Engineer: The starting design is a 92-residue minibinder against a NusG family transcription termination/antitermination protein from Enterobacter agglomerans.

Target: MERWYITHCQSKNLMRILKQATMLSSECYLPVETRITRRKDCGGTRFSQKPLFPGYLFIRFDLEVIHPGKFTDINGIYYFLTTGEKLCVINDDIVNALKCVHNLRFEPSGNCVQCTNFSAALISSIQRIYTISGPLERQVELLKLLQSDDFLVRH

Starting binder: MKRKREEERRRIDKAFRELERLIIKGKLTEETAEEVLKLFSPEVRKKVRKAVKAKLAGDLVKALKEMHKLAKYIKKKNIMPGYYPPKSFPRN

Co-folded model of the target and the binder:
Amino acid sequence: MERWYITHCQSKNLMRILKQATMLSSECYLPVETRITRRKDCGGTRFSQKPLFPGYLFIRFDLEVIHPGKFTDINGIYYFLTTGEKLCVINDDIVNALKCVHNLRFEPSGNCVQCTNFSAALISSIQRIYTISGPLERQVELLKLLQSDDFLVRH
Amino acid sequence: MKRKREEERRRIDKAFRELERLIIKGKLTEETAEEVLKLFSPEVRKKVRKAVKAKLAGDLVKALKEMHKLAKYIKKKNIMPGYYPPKSFPRN
């Protein structure tokens, strides 16, 4: 069964790391925040994206098909997050809600129906993470969310 | 050589499991942590102590930062391929 896992990786050469991890997995997800700034000299709009949780990369794969060592052998991937001796399995709702909240914030055409598929507490927690300016503080809040009883995945 | 690395890995895993147990039960103190720290090599022990002190001071951001440094060190030294720090360190 394919499941979501999370790695700690270097911030440098992130596109290479994503490419190599994607070749081994069914999907990789890197949450980003999109910043919009106006250029005062020409009135144009600039968009920039920064990792929401710098150094954290979500990877979807089947432990029965591919050994996690294949990913940690990629230069720049340090380790998978664990609970005890086992890899931390990330609840699909957290990954999907992260994607949904990002779309809400940066596609304001009002497609709110997607977020009604998740608990209000989950959506609120993710929206609060977007308001935090410090990247380590955002990572702490993510880890608290992953450890909450509502989202623990049984092994 | 391979046997020695495996023994070091198992010792480190045991130590982190014990730290996690102490945190979950609310029994982590500087004293109880020092008993577990004996299971680490001197280089790893020093780094883990920094993270534990930050955790005990309630500074979860610093604790996470020290855990990130520890993980990079363990991977860089190839002490333990696939080292997995306990998630309960950032926990309240």

How does it sit?

Analyst: Mostly on its fourth helix. Binder Leu60, Val61, Leu64 and Lys65 cover a largely hydrophobic patch around target Leu136, Val140 and Leu143. Further along, His68 hydrogen-bonds to target Tyr56, Ala71 meets target Tyr79, and Lys75 bonds to target Thr72's backbone. On the binder's first helix, Arg17 forms a salt bridge with target Glu85. All structures and outcomes here are computer predictions, with binding scored by a model rather than measured.

Engineer: What do L60D and V61F do?

Analyst: They are predicted to weaken binding greatly, leaving no reliable pose. Aspartate puts a charge where leucine met target Val140, and phenylalanine may crowd target Leu136 and Glu137.

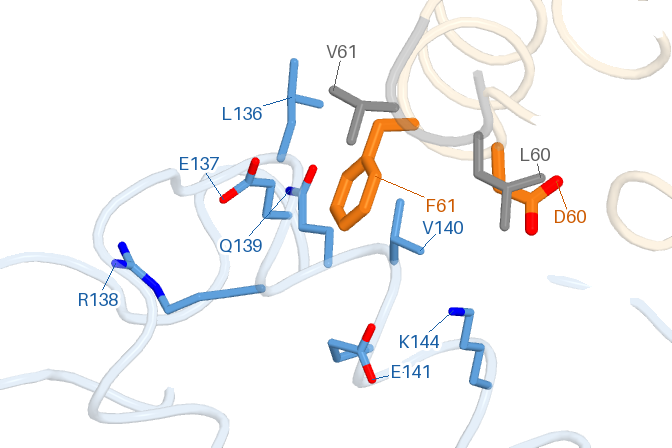
L60D and V61F overlaid on the earlier pose near target Leu136 and Val140, with old side chains gray, new ones orange and target residues blue. In every panel, a dashed line is a polar contact in that particular model; the text counts only contacts that most of the models share.

Engineer: And R21N with K87Q?

Analyst: That candidate is superior by the score and becomes the current lead. Unlike lysine, Gln87 in the fifth helix settles against target Leu81, Thr82 and Gln147. That probably explains the gain, since position 21 makes no lasting contact either way.

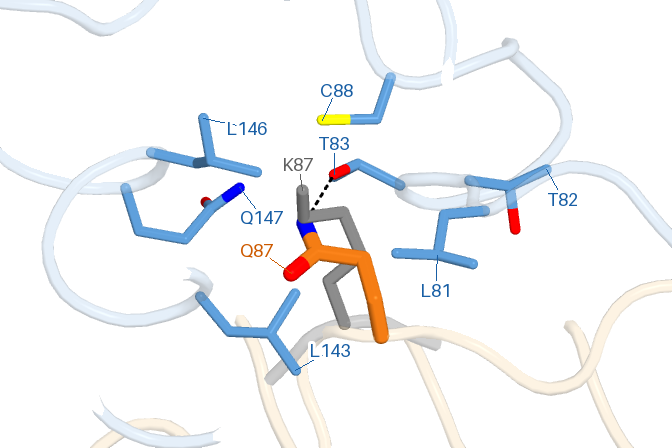
K87Q beside target Leu81, Thr82 and Gln147.

Engineer: What about H68M, A71W and R91K?

Analyst: They are predicted to be very harmful, and no dependable pose emerges. Methionine cannot reproduce histidine's bond to target Tyr56, tryptophan may be too bulky beside target Tyr79, and the replaced loop arginine had bonded to target Gln147.

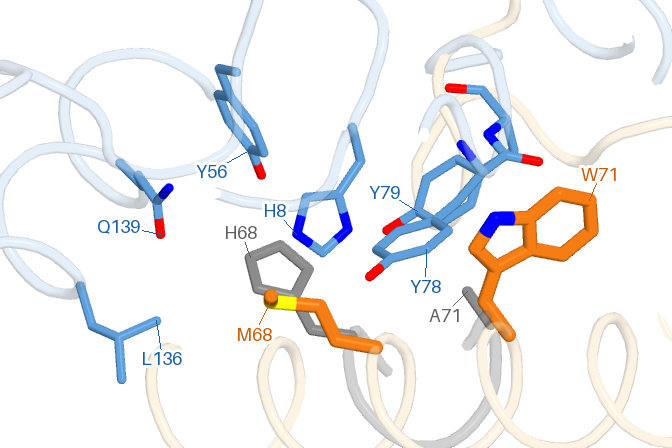
H68M and A71W overlaid on the earlier pose near target His8, Tyr56 and Tyr79.

Engineer: How do V61A and Q87L fare?

Analyst: They are predicted to strengthen binding, and both carry forward. Ala61 keeps target Glu137 but gives up Leu136. Leu87 trades target Thr82 for Cys88 and Leu143, retains Leu81, and bonds to Gln147 through its own backbone. Leucine plausibly suits these mostly nonpolar neighbours better.

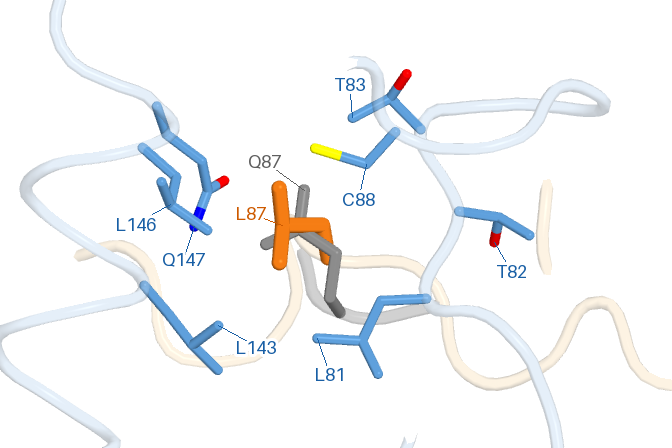
Q87L among target Leu81, Cys88, Leu143 and Gln147.

Engineer: And E66Y with Y83I?

Analyst: They are predicted to be harmless but bring no gain, so neither is kept. Position 66 has no stable target contact before or after. Loop residue 83 loses its contact with target Thr82, which therefore seems dispensable.

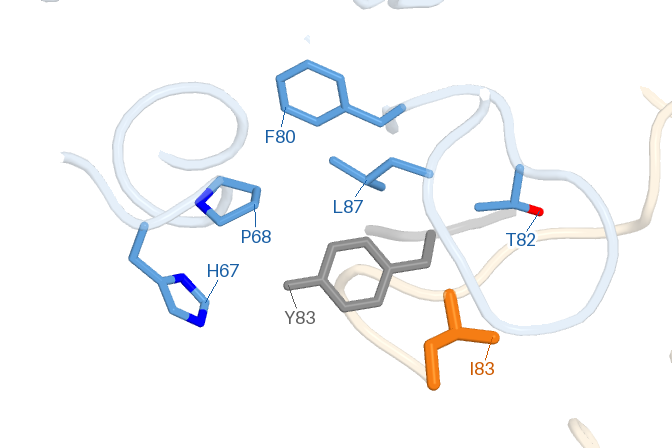
Y83I near target Phe80 and Thr82.

Engineer: What comes of R17Y, P86S and P90L?

Analyst: Together they are predicted to be helpful and join the current lead. Tyr17 still rests on target Glu85, without the salt bridge, and Ser86 grazes target Tyr79 and Leu81. In the fifth helix, Leu90 covers target Val140 as well as the Leu143 that proline touched. Binder Leu60 leaves Val140, while Lys75 gains a bond to target Ile77's backbone. Leucine's longer nonpolar reach may help, but no substitution is isolated.

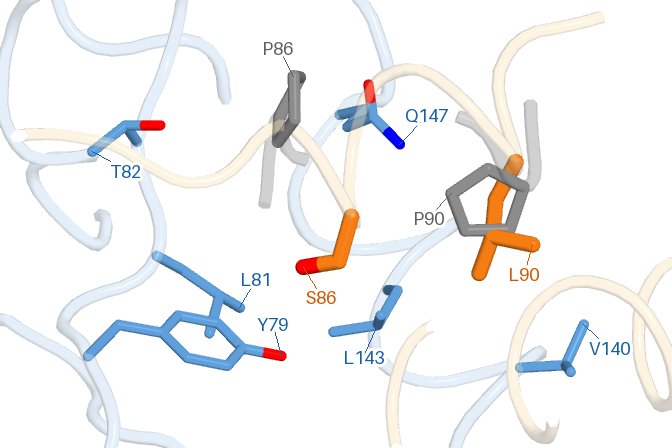
P90L and P86S near target Tyr79, Leu81, Val140 and Leu143.

Engineer: What about L64M and L87K?

Analyst: The candidate is far inferior by the score and cannot be placed confidently. Both leucines touched target Leu143. Flexible methionine may fit worse than branched leucine, and lysine returns a charge to nonpolar surroundings. The starting design docked with Lys87, so that charge may not explain everything.

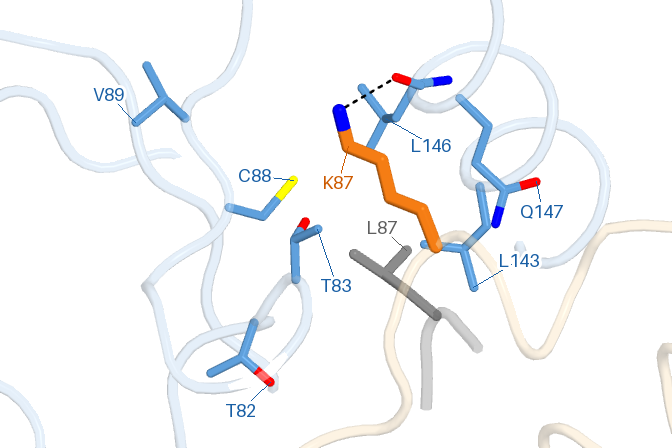
L87K near target Cys88, Leu143 and Gln147.

Engineer: And I12V, Y84P and L87Q?

Analyst: Binding is predicted to weaken sharply, and the pose shifts. Loop residue Tyr84 lay against target Tyr79 and bonded through its backbone to target Thr82; proline merely touches Thr82. Gln87 loses target Leu81 and Cys88, while position 12 stays out of contact.

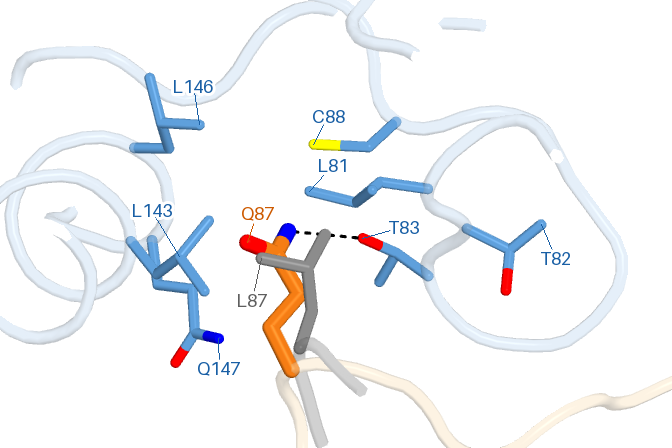
L87Q near target Leu81, Cys88 and Leu143.

Engineer: How about E20F, I79L and Y84P?

Analyst: These are predicted to be very harmful. Phe20, in the first helix, makes fuller contact with target Gly84, and binder position 79 remains unengaged. Pro84 again loses target Tyr79 and the Thr82 bond, possibly because proline has no backbone NH to donate.

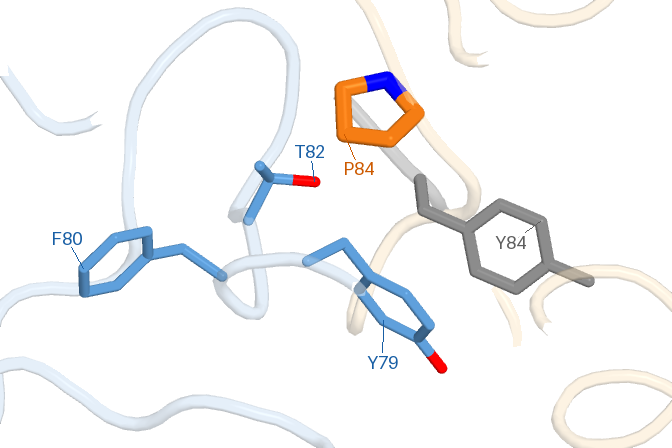
Y84P beside target Tyr79, Phe80 and Thr82.

Engineer: What if Y84P comes with L90A?

Analyst: That is far inferior by the score. The binder shifts, with Pro84 lying against target Thr82, Glu85 and Leu87. Ala90 abandons target Val140 and Leu143 and only brushes His67, suggesting that two anchors fail together.

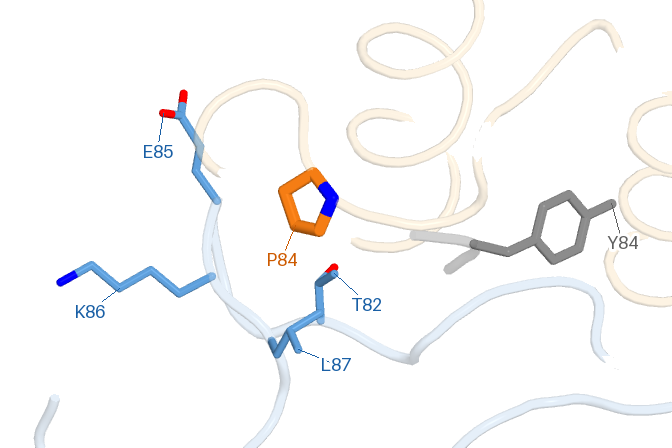
Y84P near target Thr82, Glu85 and Leu87, with the old binder overlaid on the new pose.

Engineer: And A71I, Y83L and L87G?

Analyst: They are predicted to weaken binding. Gly87 keeps the backbone bond to target Gln147 but has no side chain to fill leucine's place. Ile71 adds contact with target Tyr78, Leu83 moves from target Thr82 to Glu85, and binder Lys75 loses both hydrogen bonds. The losses apparently outweigh the additions.

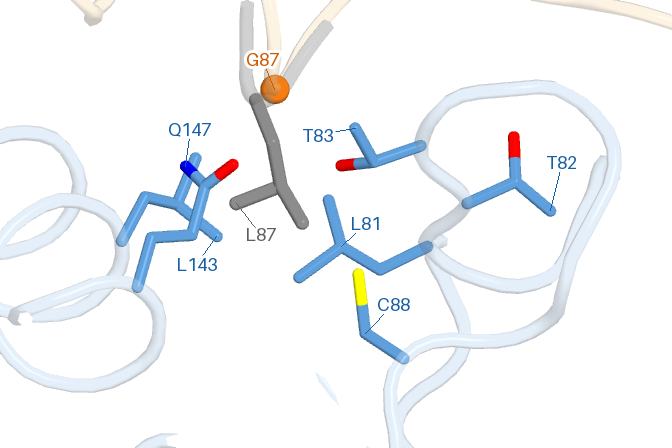
L87G near target Leu81, Cys88, Leu143 and Gln147.

Engineer: What do E20F and Y84G give?

Analyst: A large predicted weakening of binding. Phe20 finds no lasting partner. Gly84 keeps the bond to target Thr82 and adds one to Phe80's backbone, yet both it and binder Met80 lose target Tyr79. Backbone bonds seem insufficient without the ring, and glycine may also loosen the loop.

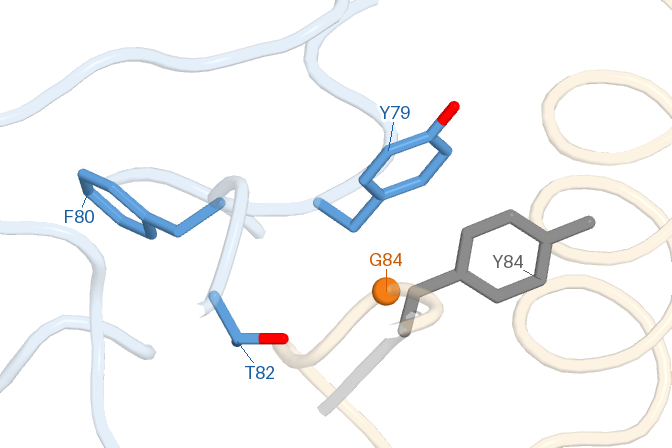
Y84G beside target Tyr79, Phe80 and Thr82.

Engineer: How do Y84P, L87E and L90P fare?

Analyst: They are far inferior by the score, with an altered pose. Pro84 loses its bond to target Thr82, Glu87 disengages, and Pro90 moves to target residues 64 to 67. Binder Leu64 also loses target Leu136 and Val140. Glutamate's charge is probably costly to bury where leucine sat.

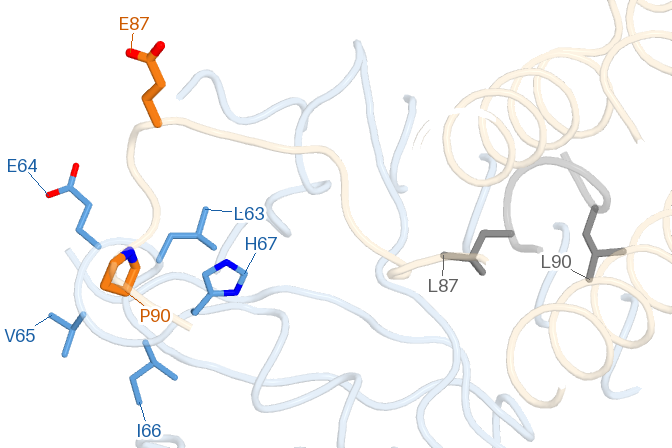
L90P and L87E with target Glu64 to His67, the old binder overlaid on the new pose.

Engineer: And E20L, L64R and K65I?

Analyst: They are predicted to be severely harmful, with no trustworthy pose. Glu20 only skimmed target Gly84 and Lys65 leaned on target Leu136, whereas Leu64 nestled among target Leu136, Gln139, Val140 and Leu143. Arginine's charge there is the likeliest cause, though unproven.

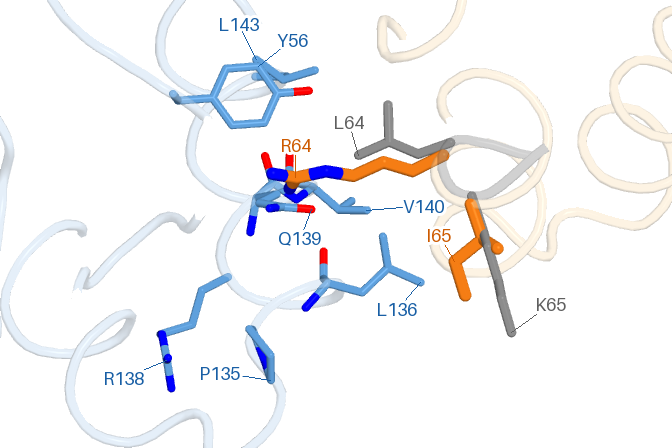
L64R and K65I overlaid on the earlier pose near target Leu136, Val140 and Leu143.

Engineer: What about M80F with Y84P?

Analyst: The pair is predicted to weaken binding greatly. In the loop, Phe80 loses methionine's contact with target Tyr79. Pro84 does reach Tyr79 here but lacks the bond to target Thr82, so simply touching that ring appears not to be enough.

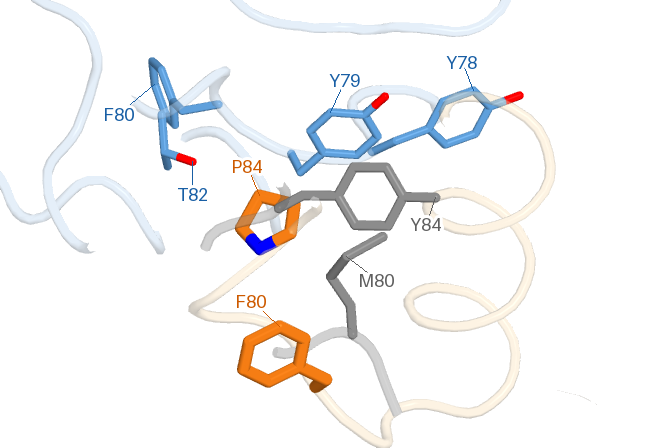
Y84P and M80F near target Tyr78, Tyr79 and Thr82.

Engineer: And A61F with K75R?

Analyst: That candidate is far inferior by the score. Ala61 touches target Leu136 in the current lead; phenylalanine adds Glu137, while binder Leu90 loses target Val140. Arg75 stays on target Tyr78 but forfeits the bonds to the Thr72 and Ile77 backbones. Bulk at 61 or arginine's different geometry could be responsible.

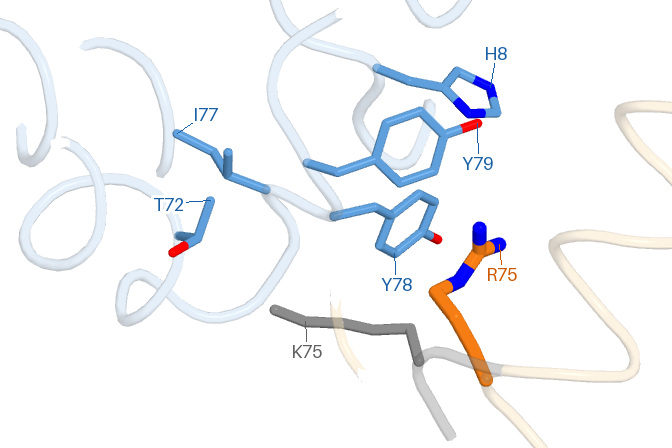
K75R near target Thr72, Ile77 and Tyr78.

Engineer: Which design comes out best overall?

Analyst: The one carrying R17Y, R21N, V61A, P86S, K87L and P90L. It is far superior to the start by the score, with a confidently predicted interface.

Final binder: MKRKREEERRRIDKAFYELENLIIKGKLTEETAEEVLKLFSPEVRKKVRKAVKAKLAGDLAKALKEMHKLAKYIKKKNIMPGYYPSLSFLRN

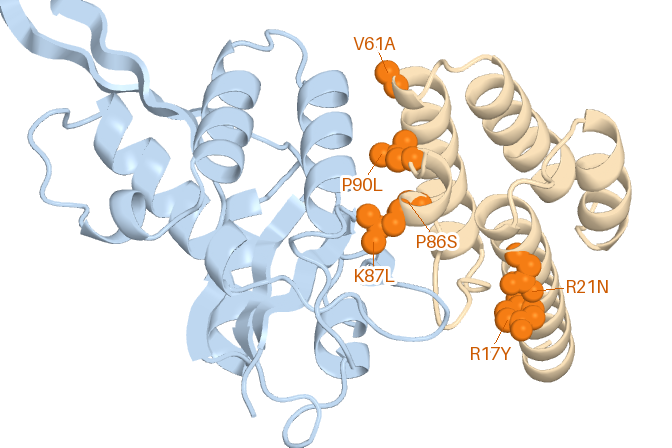
The whole final complex, with the target pale blue, the binder pale orange and side chains that differ from the start as orange spheres.

Engineer: So what does this target want from a binder?

Analyst: The predictions favor leucines at binder positions 64, 87 and 90, surrounding target Leu143 and its nonpolar neighbours. They also favor Tyr84, with its ring on target Tyr79 and its backbone bonded to target Thr82. His68 and Lys75 supply hydrogen bonds, while small side chains seem to suit 61 and 71. Positions 66 and 83 look tolerant.

Because the substitutions come in groups, each preference is an inference. With that caveat, the predictions argue against charge at 60, 64 or 87, bulky rings at 61 or 71, shrinking 87 or 90, arginine at 75, and proline or glycine at 84.